Biochemist: The target is ADP-ribosyl-(dinitrogen reductase) hydrolase from Burkholderiales, possibly just one domain of it: MLVISEKIRQKIGDPSHGSVTDREVRECFLNRCGRVVCDDREEHRTDPATVWFVAETHVGRLLKIVYVEDEENIYLKTAYPATKTIQDIFDLHGN

The starting antibody Fv, numbered sequentially along each chain, is: VH: EVHLLESGGNLVQPGGSLRLSCAASGFSIRRFSMSWVRQAPGKGLEWVSGVHRLFDEGDYADAVKGRFTITRDNSKNTLYLQMNSLRAEDTAIYYCAKGHSIVSVGGFDSWGQGTLVTVSS VL: DIQMTQSPSSLSASVGDRVTITCQASQDVRRKLAWYQQKPGKAPELRIYDASRLQTGVPSRFSGSGSGTDFTFTISSLQPEDIATYYCQQSRGGQYTFGPGTKVDIK

Co-folded model of the target and the binder:
């Protein structure tokens, strides 16, 4: 199941963070292509590992989606509009 | 080893009902999107119904909406398709199919061998 | 509600020939497109996903390309074991539509 905690929902929904809704996150999981990208920096290492991808909502809004996964669930860690730099990184490593 | 085994296909009269089962092994069905795909004799593939890993709702092709119900029993690692109000055009081999990625529904990377449903008077 | 078409509906080619099959979607499906091979009496087998990614274990003579509405599946050098019907399938937004299929035979 996809798990979005209330803390995460409030963070991603904040206008300073990009006003991302639960629906938009779900649409990005449905629309994604390619591989996910692992965070390769030591300060971001987690167990389970944090991974991310870039995808569009149904209306074409491009988002970066960051999550961790255990045996049962996917836990959203953050989501925000993908900058050109983030899109380029994903195109190089994820697609 | 990923394996999918369909059962429950039978000869049934129009207006009748059947329940198909798909027993999965080698993976947990709760971690993948799962679908039913059918193929009428001599015809192409048609997606029937699916359940997404991230959402608990079934989704349906228009042709079967309101007549078919997909369910997933995670404790038995089994997918079901309840088929009601069967019609002659529902005659097909029904395949159980596993989604390609844990977080995606694109591409069915494992298929069962199918179970035949015949709807005839 | 997304319609899929394929061209041609059937073809015959010689061993070693380059074979190209096209698939068109009625709406933009981005890169959410897969290609399957189905031999008579057998279940379909995934060959290509995400428009151009080769499924594990599939020979490198198979390839796919395209995005949006127009997609191409290519067998660079046809082999006898490639006799089959090939289907495209869109999956944008978690909805699925198969193309009508292309039957490939050896001359």
């Amino acid at each position: 199941m996809l798990v979005i905690s209330e803390k995460i929902r409030q963070k991603i929904g904040d206008p300073s963070h990009g006003s991302v809704t639960d629906r938009e996150v779900r649409e990005c999981f449905l629309n994604r292509c390619g591989r996910v990208v692992c965070d390769d920096r030591e300060e971001h290492r987690t167990d389970p590992a944090t991974v991310w991808f870039v995808a569009e909502t149904h209306v074409g809004r491009l988002l970066k989606i960051v999550y961790v996964e255990d045996e049962e669930n996917i836990y959203l860690k953050t989501a925000y509009p993908a900058t050109k730099t983030i899109q380029d990184i994903f195109d190089l490593h994820g697609n | 080893e990923v394996h999918l085994l369909e059962s429950g296909g039978n000869l049934v009269q129009p207006g009748g009902s059947l329940r198909l089962s798909c027993a999965a092994s080698g993976f947990s069905i709760r971690r993948f999107s799962m679908s039913w795909v059918r193929q009428a004799p001599g015809k192409g593939l048609e997606w029937v119904s699916g359940v997404h890993r991230l959402f608990d709702e079934g989704d349906y092709a228009d042709a079967v909406k309101g007549r078919f119900t997909i369910t997933r029993d995670n404790s038995k690692n089994t997918l079901y398709l309840q088929m009601n109000s069967l019609r002659a055009e529902d005659t097909a081999i029904y395949y159980c199919a596993k989604g390609h990625s844990i977080v995606s529904v694109g591409g069915f990377d494992s298929w069962g061998q199918g179970t035949l449903v015949t709807v005839s008077s | 509600d997304i319609q899929m078409t394929q061209s041609p509906s059937s073809l015959s080619a010689s061993v070693g020939d380059r074979v190209t099959i096209t698939c068109q979607a009625s709406q933009d499906v981005r890169r959410k497109l897969a290609w399957y091979q189905q031999k008579p009496g057998k279940a379909p087998e995934l060959r290509i996903y995400d428009a151009s990614r080769l499924q594990t274990g599939v020979p490198s003579r198979f390839s796919g390309s395209g995005s949006g509405t127009d997609f191409t599946f290519t067998i660079s050098s046809l082999q006898p074991e490639d006799i089959a019907t090939y289907y495209c399938q869109q999956s944008r937004g978690g909805q699925y539509t198969f193309g009508p299929g292309t039957k490939v035979d050896i001359k």

Structural biologist: Every structure and effect on binding here comes from a prediction model, not a laboratory measurement.

Biochemist: Is the mutant with light R31K and K32L predicted to be a better binder than the starting design?

Structural biologist: No, they're on par, so the start remains the incumbent. In CDR-L1, light Arg31 hydrogen-bonds to target Asn95, whereas lysine only grazes target Cys33. Leucine at light 32 keeps the lysine's contact with target Asn31 and Cys33 but cannot make its hydrogen bond to the target Arg32 backbone. Neither bond appears essential.

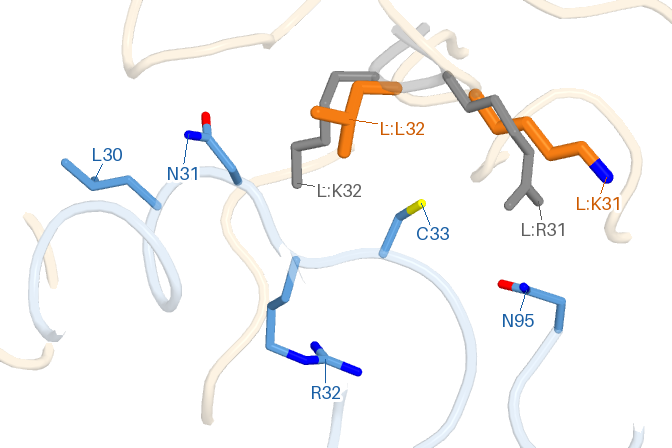
Light K32L and R31K near target Asn31, Arg32, Cys33 and Asn95, with old side chains gray, new ones orange and target residues blue. Throughout, dashed lines are the polar contacts of just the one model drawn; some don't hold up in repeat predictions, and the text doesn't count them.

Biochemist: True or false: light R30D with D50Y would outperform the incumbent in the predictions.

Structural biologist: False, it would underperform badly, with no reliable placement on the target. In the incumbent, light Arg30 forms a salt bridge with target Glu56, so aspartate would put acid against acid. Light Asp50, in CDR-L2, sits against target Cys33 and hydrogen-bonds to the Gly34 backbone, where tyrosine may be too bulky. Either change could be responsible.

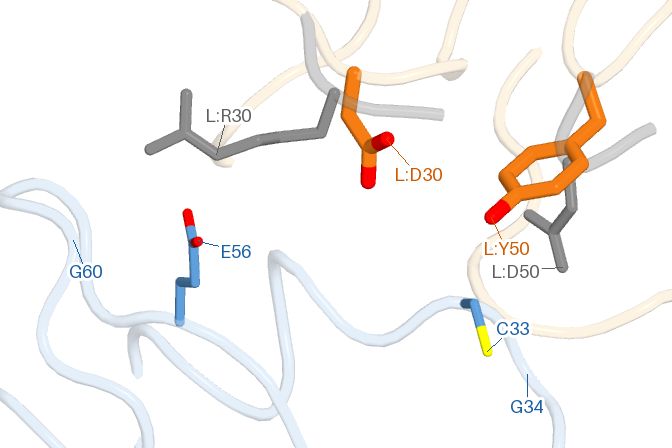
Light R30D and D50Y with target Cys33, Gly34, Glu56 and Gly60.

Biochemist: Do heavy E57D and light R92F leave predicted binding intact?

Structural biologist: Yes, and they improve it, making this the incumbent. Heavy Glu57 in CDR-H2 has no stable partner, but the shorter aspartate forms a salt bridge with Arg26 on a target helix. In CDR-L3, light Arg92 gives up a hydrogen bond to the target His58 backbone, and phenylalanine rests against target Asn31. Both new contacts plausibly help, though their shares can't be separated.

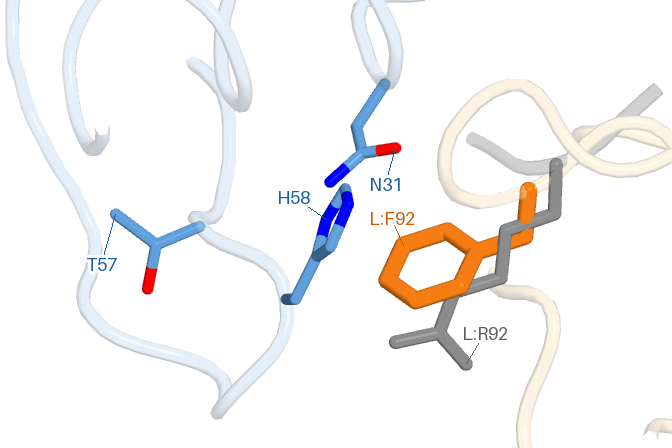
Light R92F with target Asn31, Thr57 and His58.

Biochemist: Is modelled binding enhanced by heavy R31L and F55L with light R53Y and F92V?

Structural biologist: No, it is greatly diminished, and the model finds no convincing complex. The changes remove heavy Arg31, which hydrogen-bonds from CDR-H1 to the target Glu71 backbone, and two rings: heavy Phe55, against target Leu2, Arg26 and Leu30, and light Phe92, against target Asn31. Taking light Arg53 away from target Arg35 might ease repulsion, but evidently doesn't rescue the combination.

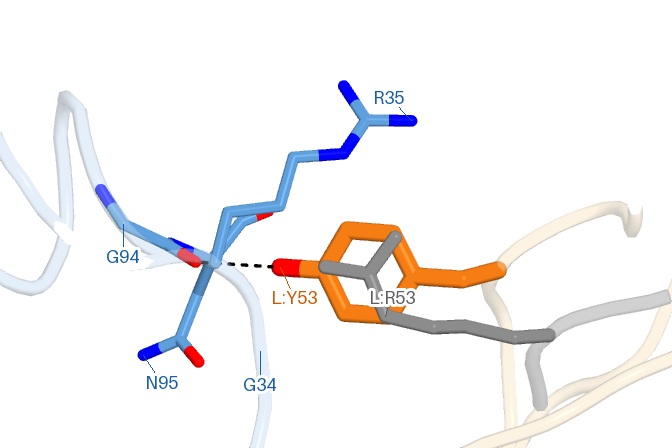
Light R53Y with target Gly34, Arg35, Gly94 and Asn95.

Biochemist: What is the predicted impact on binding strength of heavy S101D, I102S and G106R with light K32L?

Structural biologist: It increases, and all four carry forward. In CDR-H3, heavy Ser101 and Gly106 have no lasting contacts. Now Asp101 forms a salt bridge with target Arg32, and Arg106 hydrogen-bonds to the target Gly34 backbone, despite lying near Arg32's like charge. Heavy 102 loses only a faint touch on target Glu69, and light Leu32 behaves as before. I suspect the new grip on this target loop matters most, but no change is isolated.

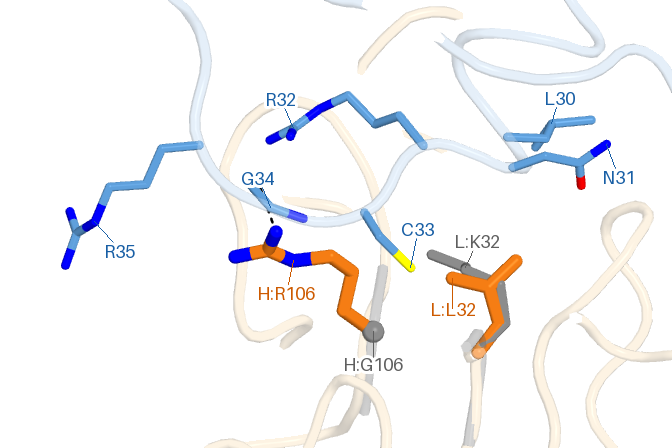
Light K32L and heavy G106R along the target stretch from Leu30 to Arg35.

Biochemist: Would you expect heavy D56N and D101E with light D50N and F92Y to help engagement?

Structural biologist: No, they should hinder it severely, and no dependable bound structure emerges. Each looks conservative, but each alters a contact: heavy Asp56 with target Met1, heavy Asp101 with Arg32, light Asp50 with Cys33 and Gly34, and light Phe92 with Asn31 and His58. Two charges disappear, an acid lengthens and a ring gains a hydroxyl. I can't say which does the damage.

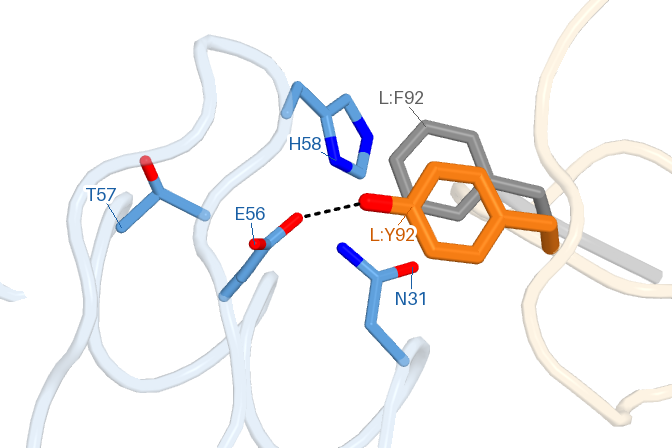
Light F92Y with target Asn31, Glu56, Thr57 and His58.

Biochemist: Does heavy L54G with light D50A make a better predicted binder than the incumbent?

Structural biologist: No, a far poorer one. Heavy Leu54 in CDR-H2 nestles against target Phe29 and Ile74 and shares a backbone hydrogen bond with target Leu2. Glycine loses all that and only skims the surface. Alanine at light 50 loses the bond to target Gly34 and scarcely reaches Cys33, while heavy Arg106 moves its bond from Gly34 to Cys33. Trimming both side chains probably loosens two anchors at once.

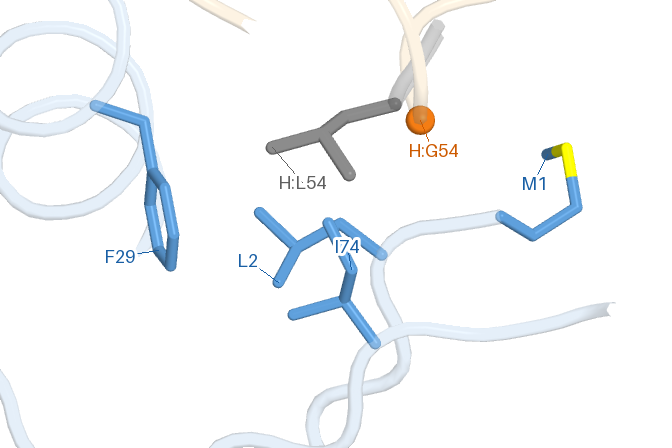
Heavy L54G with target Met1, Leu2, Phe29 and Ile74.

Biochemist: True or false: light R53K with G93S would beat the incumbent in the model.

Structural biologist: False, the two would tie, so the incumbent stays. Light Arg53 lies against target Asn95 but close to positively charged Arg35, and lysine largely withdraws from both. Serine at light 93 preserves glycine's backbone hydrogen bond to target Asn31 and adds contact with His58, so there seems to be room for a small side chain.

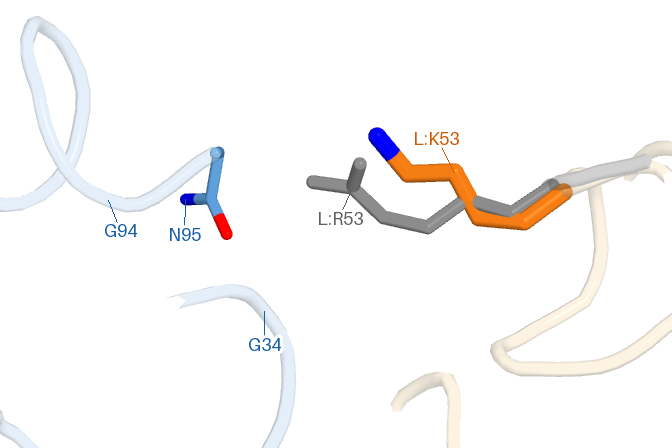
Light R53K with target Gly34, Gly94 and Asn95.

Biochemist: Do heavy V103L and V105P leave computed binding intact?

Structural biologist: Yes, essentially untouched, and neither is kept. Heavy Val103 contacts target Phe29 and Arg32, while leucine contacts Arg32 and Tyr67, trading one aromatic neighbour for another. Heavy Val105 has no regular partner, and proline only brushes target Leu30. It looks like an even exchange.

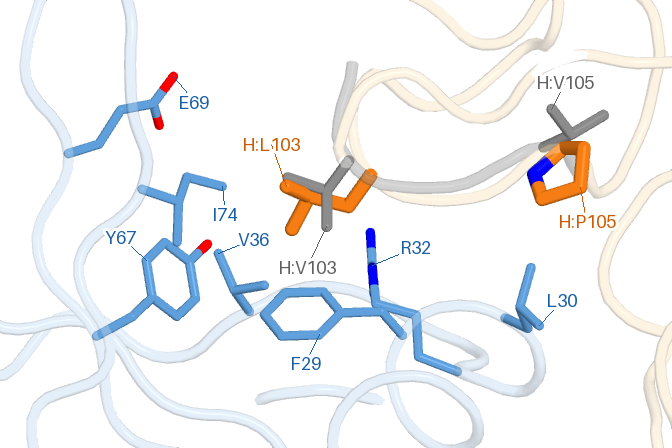
Heavy V103L and V105P with target Phe29, Leu30, Arg32 and Tyr67.

Biochemist: Is predicted binding enhanced by heavy L54N, D56L and V103E with light G93T?

Structural biologist: No, it is sharply diminished. Heavy Asn54 keeps the backbone bond to target Leu2 and the contact with Ile74, but loses Phe29. Heavy Glu103 also leaves Phe29, forming a salt bridge with target Arg32 while heavy Asp101 loses its own. Heavy Leu56 still meets target Met1, and light Thr93 adds contacts with His58. The likely cost is putting polar groups on a hydrophobic patch for a salt bridge that merely replaces another.

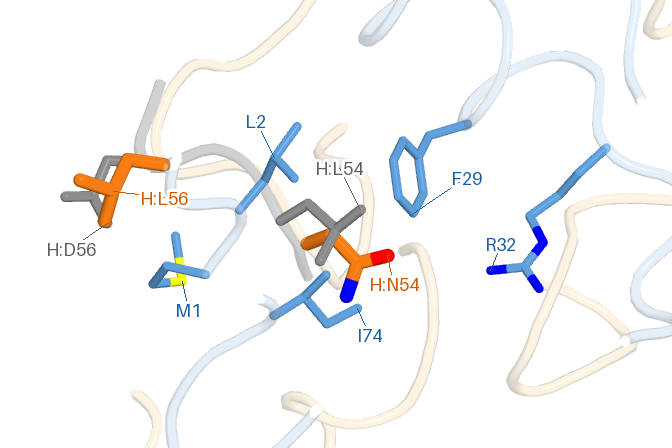
Heavy L54N and D56L with target Met1, Leu2, Phe29 and Ile74.

Biochemist: How do heavy L54F and light R53T affect predicted binding strength?

Structural biologist: It is about the same, and the incumbent stands. Phenylalanine at heavy 54 retains leucine's contacts with target Phe29 and Ile74 and spreads onto Met1 and Leu2, although heavy Phe55 and Asp56 lose their hold there. Light Thr53 leaves target Arg35 and Asn95 behind. This suggests heavy 54 accepts another large hydrophobe and light Arg53 contributes little overall.

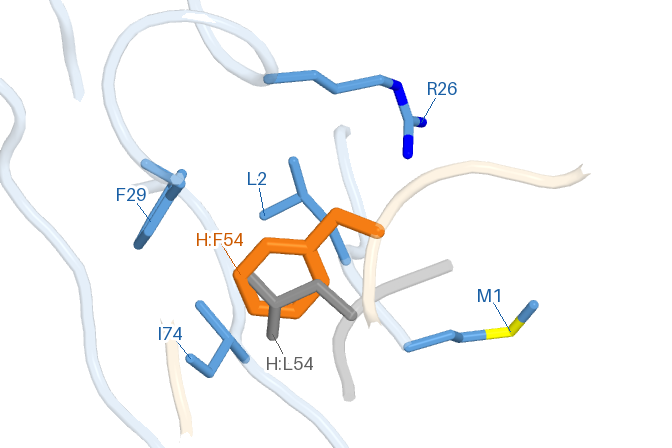
Heavy L54F with target Met1, Leu2, Arg26, Phe29 and Ile74.

Biochemist: Would you expect heavy R53Y with F55D to help the binder engage?

Structural biologist: No, modelled engagement seems unaffected, so neither carries forward. Tyrosine turns heavy Arg53's salt bridge with target Glu69 into a hydrogen bond, stays against Ile74 and adds a backbone bond to Met1. Heavy Asp55 trades the ring's contacts for a salt bridge with target Arg26. Heavy Leu54 shifts from Ile74 onto target Leu2, Arg26 and Leu30, perhaps covering for the missing ring.

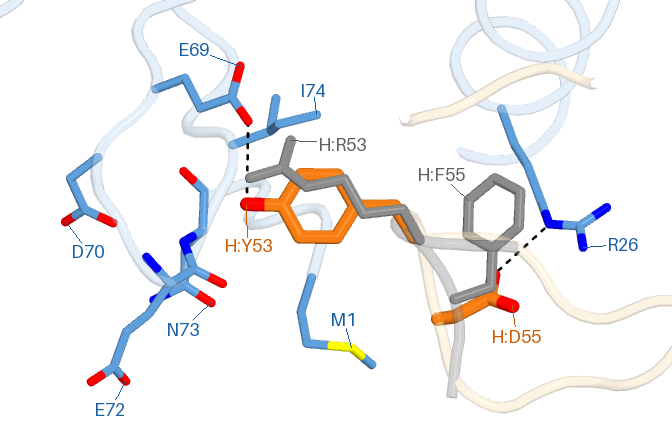
Heavy R53Y and F55D with target Met1, Arg26, Glu69 and Ile74.

Biochemist: Is the mutant with heavy H52Y and V103L a better predicted binder than the incumbent?

Structural biologist: Yes, it's the better binder and takes over. Tyrosine at heavy 52, in CDR-H2, lies against target Leu30 as histidine does, but offers a larger ring. Heavy Leu103 keeps target Arg32 and swaps Phe29 for Ile74, while heavy Ser104 gains contact with Leu30. Since V103L ties when paired with V105P, I lean toward the tyrosine as the cause, but it never appears alone.

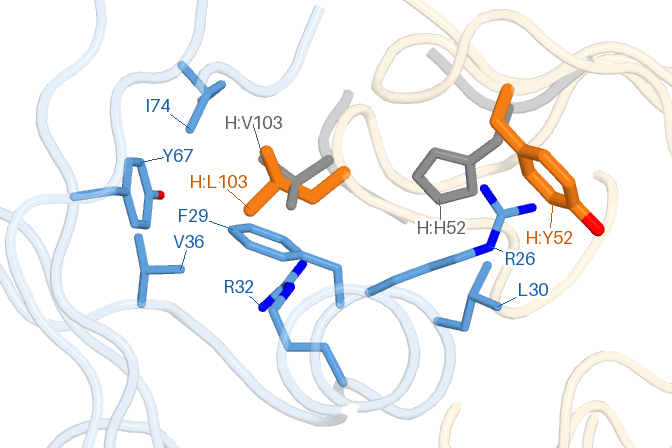
Heavy V103L and H52Y with target Phe29, Leu30, Arg32 and Ile74.

Biochemist: True or false: heavy R31E and Y52H with light S91K and Y96F would be predicted to outperform the incumbent.

Structural biologist: False, they would fall far short. Heavy Arg31 forms a salt bridge with target Glu69 and bonds to the Glu71 backbone, whereas glutamate makes no lasting contact and is probably repelled. Heavy His52 still meets target Leu30, but undoes part of the previous mutant. In CDR-L3, light Lys91 is as marginal as serine but brings positive charge near target Arg32, and light Phe96 loses a faint contact with Leu30. The charge reversal is my main suspect.

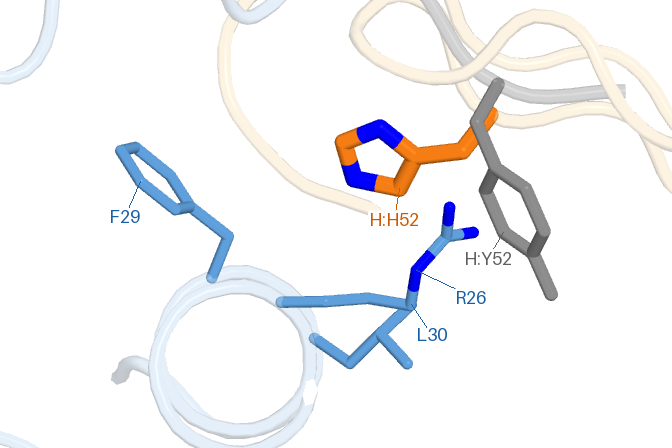
Heavy Y52H with target Arg26, Phe29 and Leu30.

Biochemist: Does heavy L54K with light D50Y, R53T and G93Y leave modelled binding intact?

Structural biologist: No, it impairs it greatly, and the binder shifts on the target. Heavy Lys54 abandons target Phe29 and Ile74 for a salt bridge with Glu69. Light Tyr50 loses target Cys33 and Gly34, light Thr53 loses Asn95, and light Tyr93 gives up backbone bonds to Asn31 and His58 to lean on Glu56. The new contacts apparently can't make up for the lost ones.

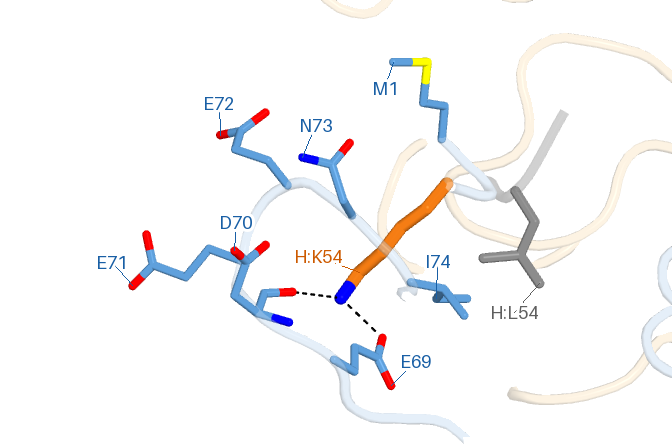
Heavy L54K with target Met1, Glu69, Asp70, Glu72 and Ile74.

Biochemist: Which design comes out best overall?

Structural biologist: The one carrying heavy H52Y, E57D, S101D, I102S, V103L and G106R with light K32L and R92F. It is predicted to bind far better than the start, with a confidently modelled interface: VH: EVHLLESGGNLVQPGGSLRLSCAASGFSIRRFSMSWVRQAPGKGLEWVSGVYRLFDDGDYADAVKGRFTITRDNSKNTLYLQMNSLRAEDTAIYYCAKGHDSLSVRGFDSWGQGTLVTVSS VL: DIQMTQSPSSLSASVGDRVTITCQASQDVRRLLAWYQQKPGKAPELRIYDASRLQTGVPSRFSGSGSGTDFTFTISSLQPEDIATYYCQQSFGGQYTFGPGTKVDIK

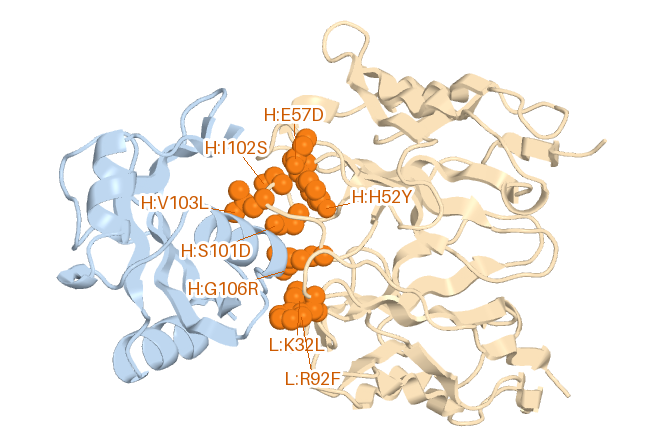
The final complex, with the target pale blue, the binder pale orange and side chains that differ from the start as orange spheres.

Biochemist: What does this target want from a binder?

Structural biologist: The predictions favor hydrophobic cover over target Phe29, Leu30 and Ile74: leucine or phenylalanine at heavy 54, tyrosine at heavy 52, and leucine or valine at heavy 103. Around that they favor complementary charges, with heavy Asp57 facing target Arg26, heavy Asp101 facing Arg32, heavy Arg30 and Arg31 facing the glutamates from 69 to 72, and light Arg30 facing Glu56.

The target's Asn31 to Gly34 stretch suits hydrogen bonds from light Asp50 and heavy Arg106, nonpolar contact from light Leu32 and Phe92, and glycine or serine at light 93. Light 31 and 53 seem more forgiving.

Avoid glycine or polar residues at heavy 54, acids facing the target's glutamates, and replacing light Asp50 or heavy Arg31. Every such mutant fares far worse in the predictions, though always with other changes present.